The surface that this nanobody covered on its target, a putative TonB box-like protein, was made mostly of strands and loops, with a little helix. It mixed aromatic, polar and charged side chains.

Target sequence: MFYRHYKGNDYYVLGVVKQGVNPEKAKGYLSATHTETGHVQPVFLYENGFHANIDDSLILYIDTQGNYWLRPEEMFFEYVEVDGQSVRRFTPFNPRTMGGN

Starting nanobody: QVQLQESGGGLVQAGGSLRLSCAASEHPSSDTRLGWFRQAPGKEREFVAAINLRGGSTYYADSVKGRFTISRDNAKRTQYLQMSSLKPEDTAVYYCAAIKLDEDEGGYSLEYYWGQGTQVTVSS

Co-folded model of the target and the binder:
Amino acid sequence: MFYRHYKGNDYYVLGVVKQGVNPEKAKGYLSATHTETGHVQPVFLYENGFHANIDDSLILYIDTQGNYWLRPEEMFFEYVEVDGQSVRRFTPFNPRTMGGN
Amino acid sequence: QVQLQESGGGLVQAGGSLRLSCAASEHPSSDTRLGWFRQAPGKEREFVAAINLRGGSTYYADSVKGRFTISRDNAKRTQYLQMSSLKPEDTAVYYCAAIKLDEDEGGYSLEYYWGQGTQVTVSS
């Protein structure tokens, strides 16, 4: 699902990362960077989701340069104050209806 | 360039408390995370806690949740790590860090600025 950051750049959310890794279920992996800690770690691709060795609920997303990121779910969906107004950090959009990419 | 100076490390008995401080040489930008990492001998440096300067959100490693609290005093340019219910496995060198995301705060790059570290030793 596409999201627009309140500073204007666009991102694509791949999903929520679940705790616990079973190597027999992993079909591959990608490397992602945690926005709050800078730790680069594997995220394992399962048939129906994403798993990693994590201790928090994380959103997996990609920027327009192809870098994968992990951000705490609460922080991803929180509101931030910008010029005295409360706005979403990331706002979902449909590129077909908003004319944006 | 921001410089970070840690203080407050030392020897403490298990179950005890300790407060680490990290003073910054200048005000960090609003796209900066302040955090603490630690490194025990023979282990990789691991994340402990972070605080986002905009909005004040805090993040903790699972191993320290409920025992450690990160906070900041913007007027003093100082961040704190209050450590309680300390265990021998918390023994490590603790590093203060400033972590800067790219100017849009969403992604693209990450930079680190490290302090020199302060030793915390928890005796059983």

All structures and binding effects here were computed, and none was tested experimentally. Residues are numbered sequentially along each chain, not by an antibody scheme. Every substitution was made in the nanobody, starting from the best design so far, called the parent sequence.

The first variant combined p.Gly107Thr and p.Leu110Ile in CDR3, the third binding loop. The starting nanobody had no reliable placement on the target, so the old contacts were unknown. Following these substitutions, it was predicted to bind more tightly, and both were kept. Thr107 made a backbone hydrogen bond to target Asn9, and Ile110 lay against target Trp69. Both residues are beta-branched and may have steadied the loop, but their contributions could not be separated.

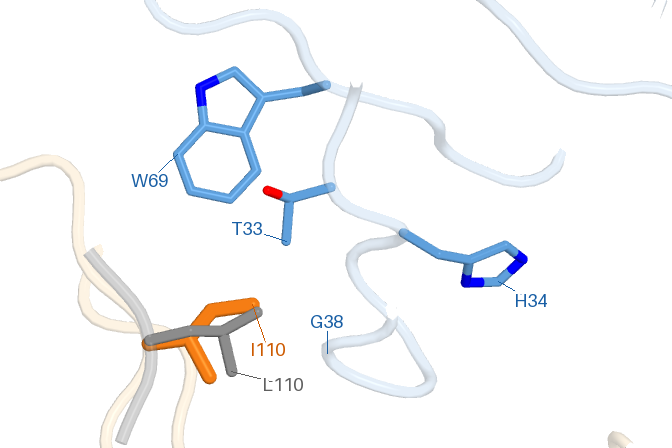
Substitution p.Leu110Ile near target Thr33, Gly38 and Trp69, with the old side chain gray, the new one orange and target residues blue. Each close-up shows one of several predicted models, with close polar atoms joined by dashes; only those that persist from model to model count as bonds in the text.

Next came p.Arg54Tyr in CDR2 and p.Leu101Thr in CDR3. Arg54 had formed a salt bridge with target Glu78, close to the target's like-charged Arg89, while Leu101 had touched target Thr35 and Trp69. The pair yielded a far weaker predicted grip and was dropped. No convincing complex emerged, possibly because a charge pair and a hydrophobic contact were removed together.

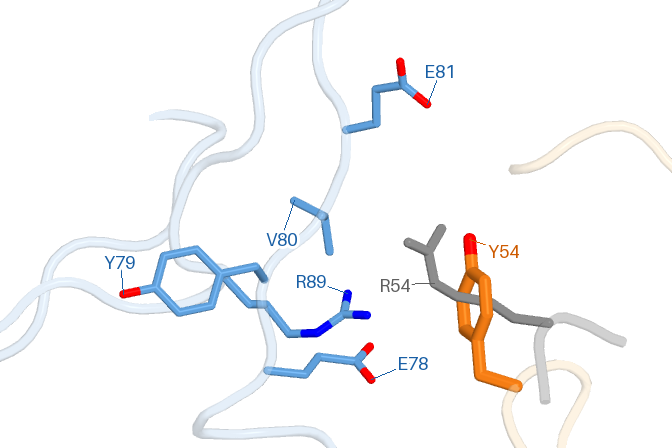
Substitution p.Arg54Tyr, laid onto the parent's pose, near target Glu78 and Arg89.

With p.Leu101Phe and p.Asp104Asn, the same leucine changed alongside an aspartate that had a salt bridge to target Lys7 and a backbone hydrogen bond to target Asn9. Binding was predicted to be looser than the parent's. The variant could not be placed reliably, leaving either the added bulk or the lost charge as a possible cause.

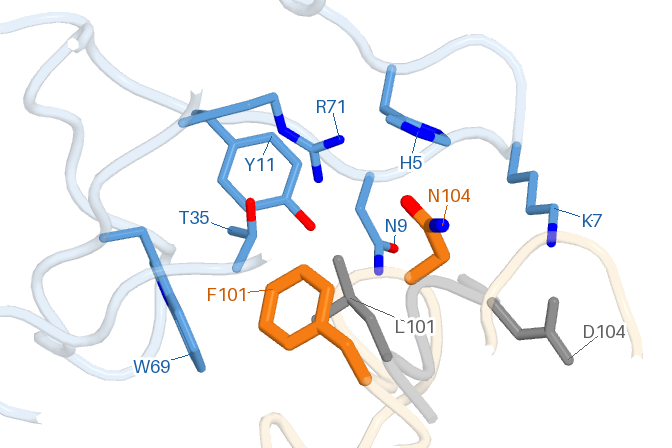
Substitutions p.Asp104Asn and p.Leu101Phe near target Lys7, Asn9, Thr35 and Trp69.

Substitutions p.Thr107Asp and p.Tyr108Trp altered CDR3 neighbors. Thr107 had bonded to target Asn9, while Tyr108 had rested on target Asn9, Tyr11, Asp63 and Gln65 and hydrogen-bonded to Thr64. Modeling suggested a less potent binder, with no settled position. An acid near target Asp63, or the larger ring, may have fitted poorly.

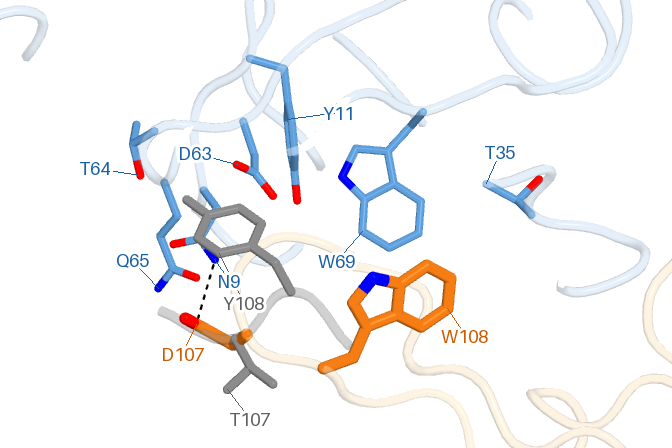
Substitutions p.Tyr108Trp and p.Thr107Asp near target Asn9, Tyr11 and Asp63.

Another variant paired p.Tyr59Trp with p.Asp104Arg. Tyr59, in CDR2, had lain across target His34, Glu36 and Thr37, and Asp104 had paired with target Lys7. Against the target, it was predicted to perform worse than the parent sequence. Its contacts were uncertain, though crowding by tryptophan or repulsion between arginine and lysine was plausible.

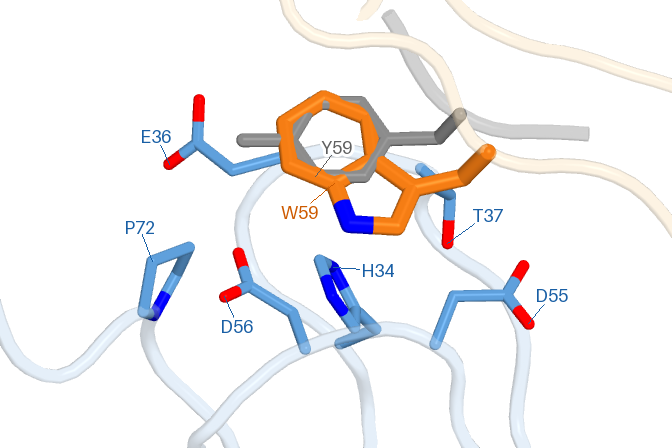
Substitution p.Tyr59Trp near target His34, Glu36 and Thr37.

The same tyrosine changed in p.Tyr59Arg, accompanied by p.Ser109Leu at a CDR3 serine that only grazed target Trp69. The computed change in binding was a large decrease, and no dependable pose remained. Arginine may have been a poor substitute for the flat ring, although leucine could also have interfered.

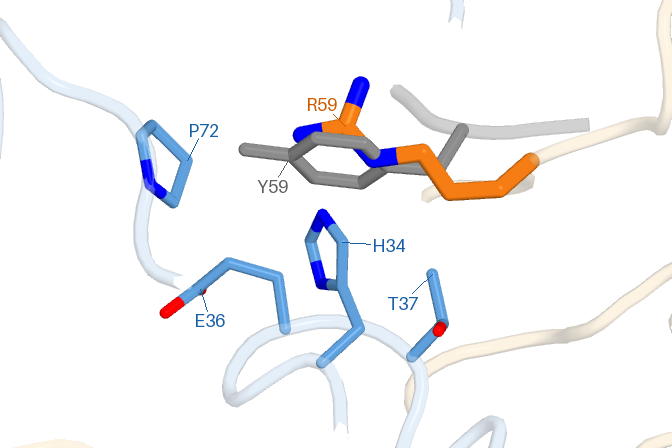
Substitution p.Tyr59Arg beside target His34, Glu36, Thr37 and Pro72.

Then p.Arg54Met replaced the partner of target Glu78, and p.Glu105Thr replaced a CDR3 residue touching target Gly8. After these substitutions, the nanobody was expected to bind less tightly. It lacked a trustworthy placement, as had the earlier variant without Arg54. That hinted at a useful salt bridge, though neither variant isolated it.

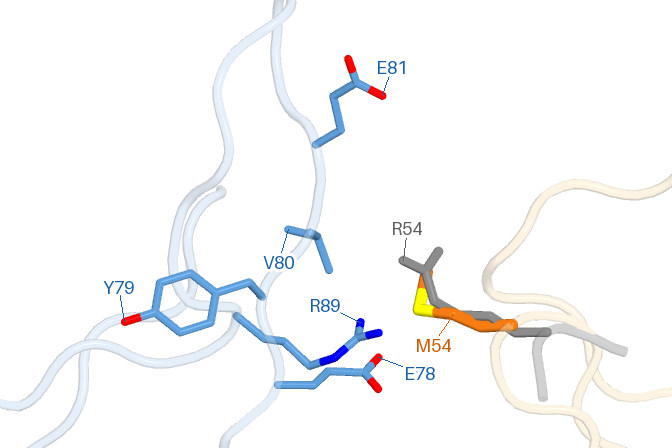
Substitution p.Arg54Met near target Glu78 and Arg89.

Substitution p.Gly55Tyr added a ring at a CDR2 position without steady contacts, while p.Tyr108Phe removed the hydroxyl from the residue bonded to target Thr64. Together they yielded a firmer predicted grip and entered the parent sequence. Tyr55 packed against target Met75 and Glu78 and hydrogen-bonded to Glu78 and Arg89. Phe108 kept the old packing without the Thr64 bond. The added CDR2 contacts seemed the likelier explanation, but were not tested alone.

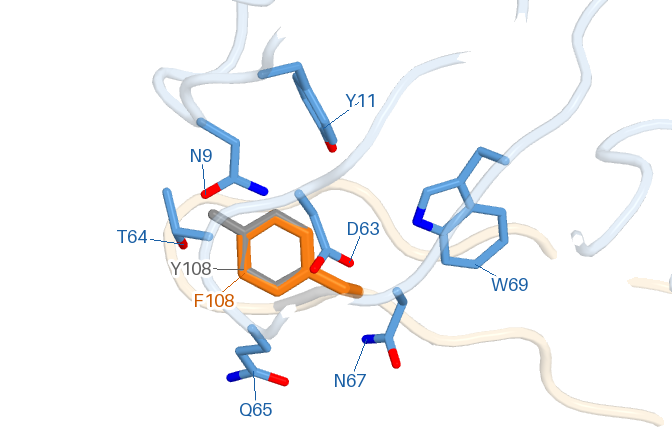
Substitution p.Tyr108Phe near target Asn9, Tyr11, Asp63 and Thr64.

In CDR3, p.Phe108His changed the ring lying on target Asn9, Tyr11, Asp63 and Gln65, and p.Tyr112Phe changed a residue hydrogen-bonded to the backbone of target Gly38. The prediction was for tighter binding, and both were carried forward. His108 hydrogen-bonded to target Tyr11, Tyr61 and Arg71 and nestled against Tyr11, Tyr61 and Trp69. Phe112 rested on target Gly38, while binder Glu103 and Asp104 lost backbone bonds to target Asn9. A compact, polar ring probably suited this aromatic cluster by offering both packing and hydrogen bonds.

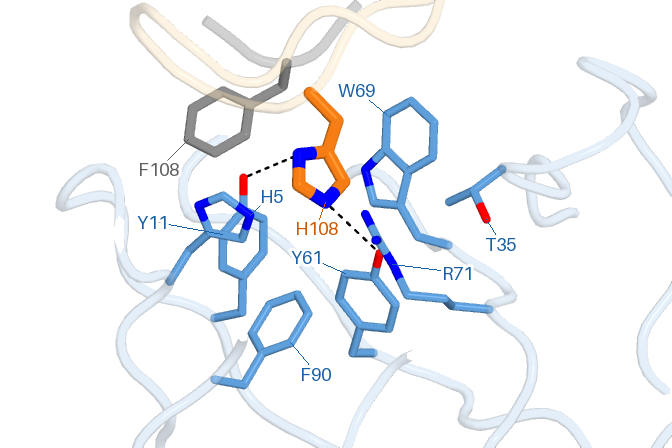
Substitution p.Phe108His among target Tyr11, Tyr61, Trp69 and Arg71.

That histidine was exchanged in p.His108Val, while p.Asp104Glu lengthened the acid paired with target Lys7. The modeled binder appeared about equally potent, so the parent sequence stayed. Val108 touched target Tyr11 and Trp69 without hydrogen bonds. Glu104 kept the salt bridge and, like binder Glu103, gained a backbone bond to target Asn9. These gains may have offset the losses.

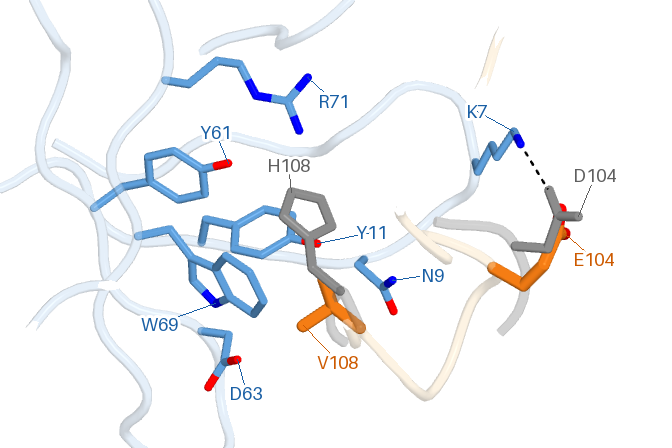
Substitutions p.His108Val and p.Asp104Glu near target Lys7, Asn9, Tyr11 and Trp69.

The next variant carried p.Gly106Asn and p.Thr107Gly. Gly106 had made a backbone bond to target Asn9, and Thr107 by then hydrogen-bonded to target Asp63 and touched Gln65. It performed better in the predictions and became the parent sequence. Both new residues merely brushed the target. Binder Glu103 gained a backbone bond to target Lys7, while binder Asp104 lost its salt bridge there. The contacts did not explain the improvement.

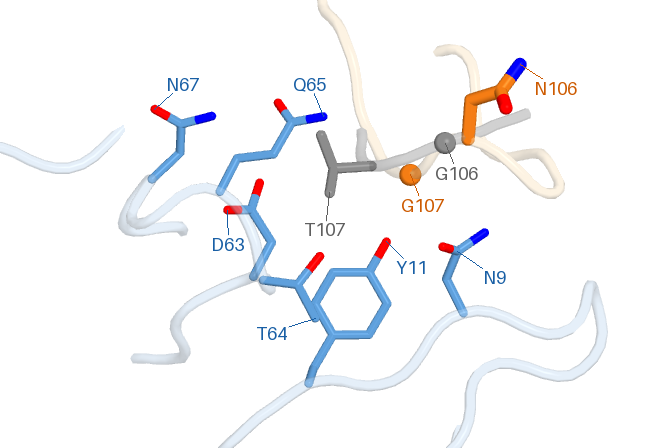
Substitutions p.Thr107Gly and p.Gly106Asn near target Asn9, Asp63 and Gln65.

Substitution p.Tyr59Arg returned with p.Ile110Pro. Tyr59 still covered target His34, Glu36 and Thr37, and Ile110 touched target Gly38 and Trp69. Predicted binding showed a large decrease, with no credible docking arrangement. Both packing residues had been replaced, and proline might also have distorted the CDR3 backbone.

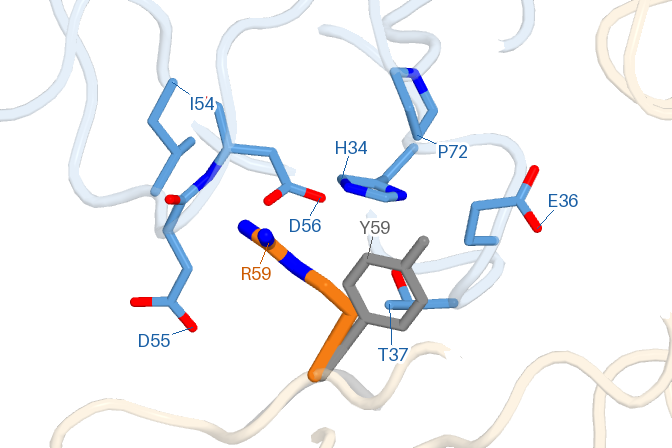
Substitution p.Tyr59Arg, laid onto the parent's pose, near target His34, Glu36 and Thr37.

Substitution p.Tyr59His put a smaller ring on that same patch, while p.Phe112Tyr restored a hydroxyl beside target Gly38. Following these changes, the nanobody was predicted to bind less tightly. His59 no longer reached target His34, and binder Ala50 lost contact with target Thr37. Tyr112 hydrogen-bonded to the backbone of target Thr37 and Gly38, but this apparently did not repay the lost packing.

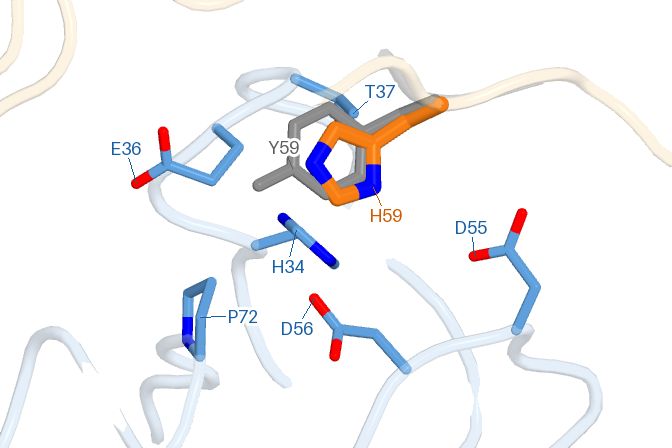
Substitution p.Tyr59His near target His34, Glu36 and Thr37.

Substitutions p.Asp104Arg and p.Gly107Asp changed residues in only faint contact, the former with target Lys7 and Asn9, the latter with Asn9 and Tyr11. They yielded a less firm predicted grip. Arg104 gained a backbone bond to target Asn9, and Asp107 bonded to target Thr64 and Gln65 but pressed against Asp63. Repulsion between the acids may have outweighed the new hydrogen bonds, though the arginine could have contributed.

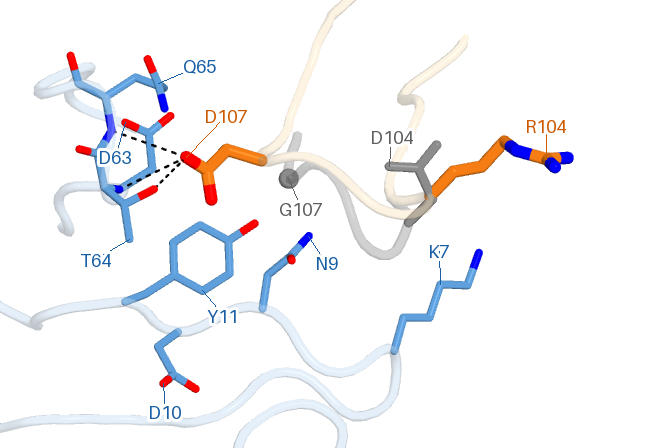
Substitutions p.Gly107Asp and p.Asp104Arg near target Lys7, Asn9, Asp63 and Thr64.

Neither p.Gly56Arg in CDR2 nor p.Asp102Leu in CDR3 replaced a residue with a steady target contact. The computed verdict was probably tighter binding, and both joined the parent sequence. The new side chains made no lasting contacts either, so the interface offered no explanation.

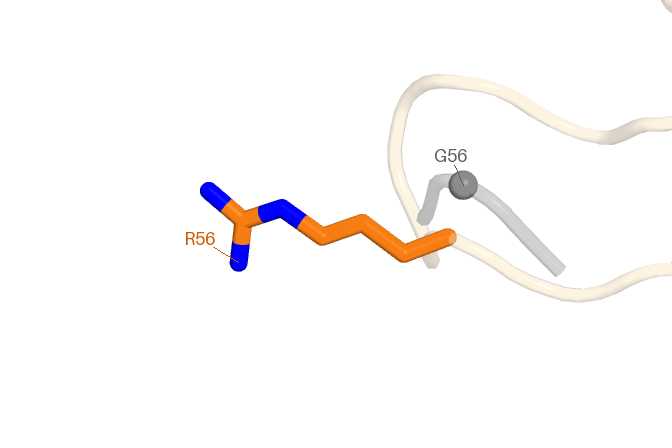
Substitution p.Gly56Arg, with no target residue close enough to be drawn.

Then p.Leu101Phe was tried alone, at a leucine now touching only target Thr35. Modeling suggested a more potent binder, and the substitution was kept. Phe101 reached target Thr35, Trp69 and Arg71, and binder Gly107 gained a backbone bond to target Asn9. Broader packing apparently outweighed the hydrogen bonds lost by binder Arg33 and His108. The earlier setback with this substitution may therefore have reflected p.Asp104Asn or the different parent sequence.

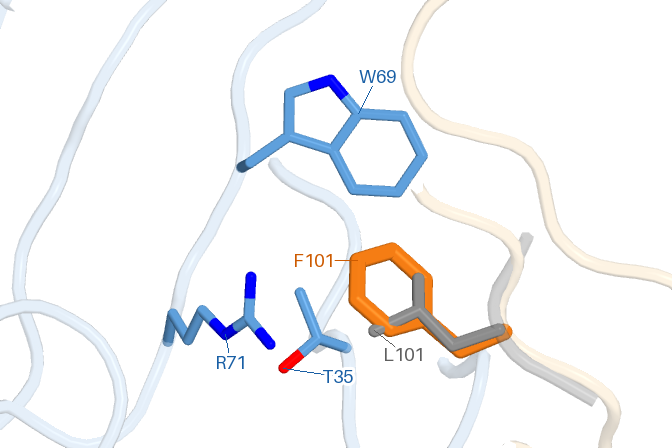
Substitution p.Leu101Phe beside target Thr35, Trp69 and Arg71.

Substitutions p.Glu105Gln and p.Ile110Asn followed. Glu105 had skimmed target Lys7 and Asn9, whereas Ile110 had packed against target Thr33, Gly38 and Trp69. This variant was predicted to perform worse. Gln105 gained a backbone bond to target Asn9 as binder Gly107 lost its own, and Asn110 retained only target Gly38. A polar amide probably covered the tryptophan less well than isoleucine had.

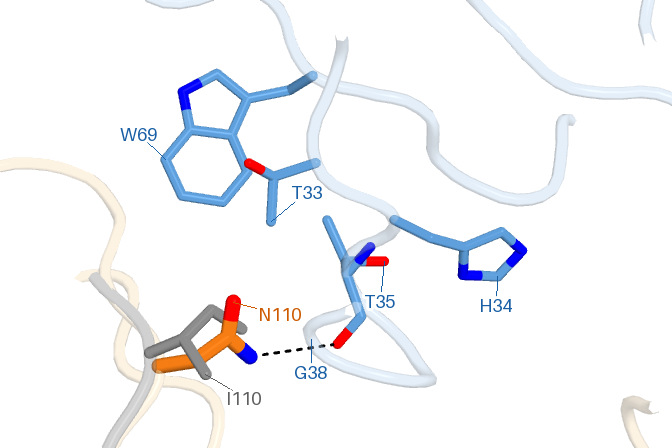
Substitution p.Ile110Asn near target Thr33, Gly38 and Trp69.

On its own, p.His108Tyr enlarged the ring that hydrogen-bonded to target Tyr11 and Tyr61 and touched Trp69. The computed effect on binding was a large decrease. Tyr108 lay against target Thr35 and Trp69, having lost both target tyrosines. Since the smaller valine had been tolerated in a paired change, tyrosine was perhaps too long for the site histidine occupied.

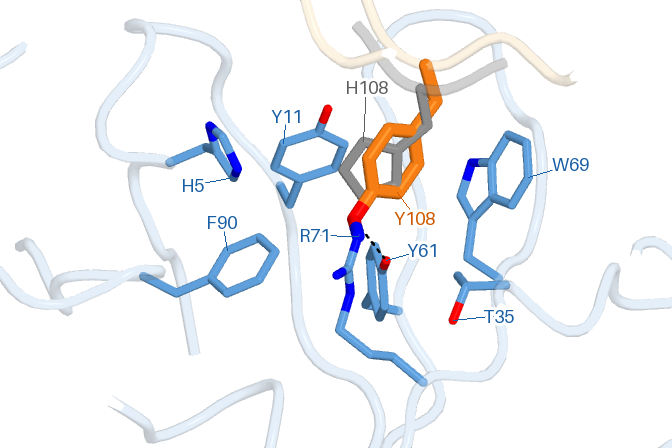
Substitution p.His108Tyr among target Tyr11, Thr35, Tyr61 and Trp69.

Substitution p.Ile110Ser shortened the side chain lying on target Thr33, Gly38 and Trp69. With it, the nanobody was expected to bind less tightly. Ser110 scarcely reached those residues, although binder Arg33 regained a bond to the backbone of target Thr35. This isolated change supported the inference that position 110 needed hydrophobic bulk.

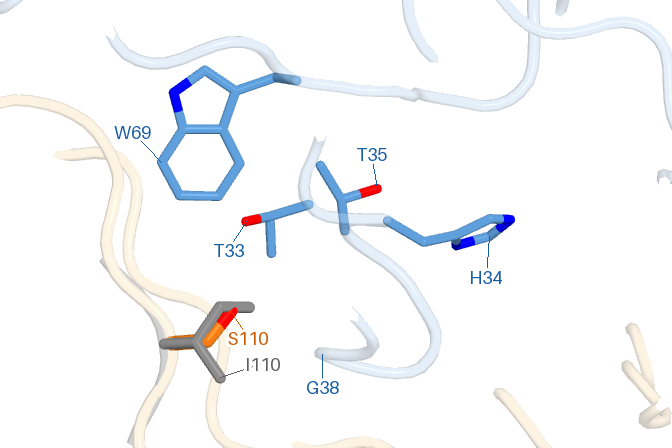
Substitution p.Ile110Ser near target Thr33, Gly38 and Trp69.

The best design overall was the one made by p.Leu101Phe alone, with a confidently modeled interface and far better predicted binding than the start. It carried p.Gly55Tyr, p.Gly56Arg, p.Leu101Phe, p.Asp102Leu, p.Gly106Asn, p.Tyr108His, p.Leu110Ile and p.Tyr112Phe, while position 107 had returned to glycine.

Final nanobody: QVQLQESGGGLVQAGGSLRLSCAASEHPSSDTRLGWFRQAPGKEREFVAAINLRYRSTYYADSVKGRFTISRDNAKRTQYLQMSSLKPEDTAVYYCAAIKFLEDENGHSIEFYWGQGTQVTVSS

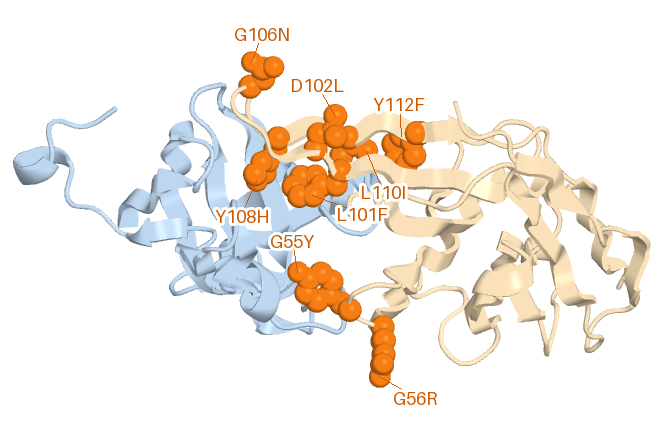
The final complex, with the target pale blue, the binder pale orange and side chains that differ from the start as orange spheres.

For this target, the predictions favored a CDR3 that surrounded target Trp69, with phenylalanine at 101, hydrophobic isoleucine at 110 and a compact histidine at 108 bonding to target Tyr11 and Tyr61. In CDR2 they favored tyrosine at 59 over target His34, Glu36 and Thr37, and Tyr55 and Arg54 near target Glu78, although that evidence came from paired substitutions. Binder Phe47, Ala50 and Ile99 enclosed target Thr37, and binder Phe112 covered target Gly38. Modeled salt bridges, never tested by substitution, joined binder Arg33 to target Glu36, binder Lys65 to target Asp55, and binder Glu103 to target Arg71 and Arg89.

The predictions argued against small polar residues at binder position 110 and against returning His108 to tyrosine. Less certainly, they disfavored replacing Tyr59 or Arg54, putting proline at 110, or placing an acid at 107 beside target Asp63.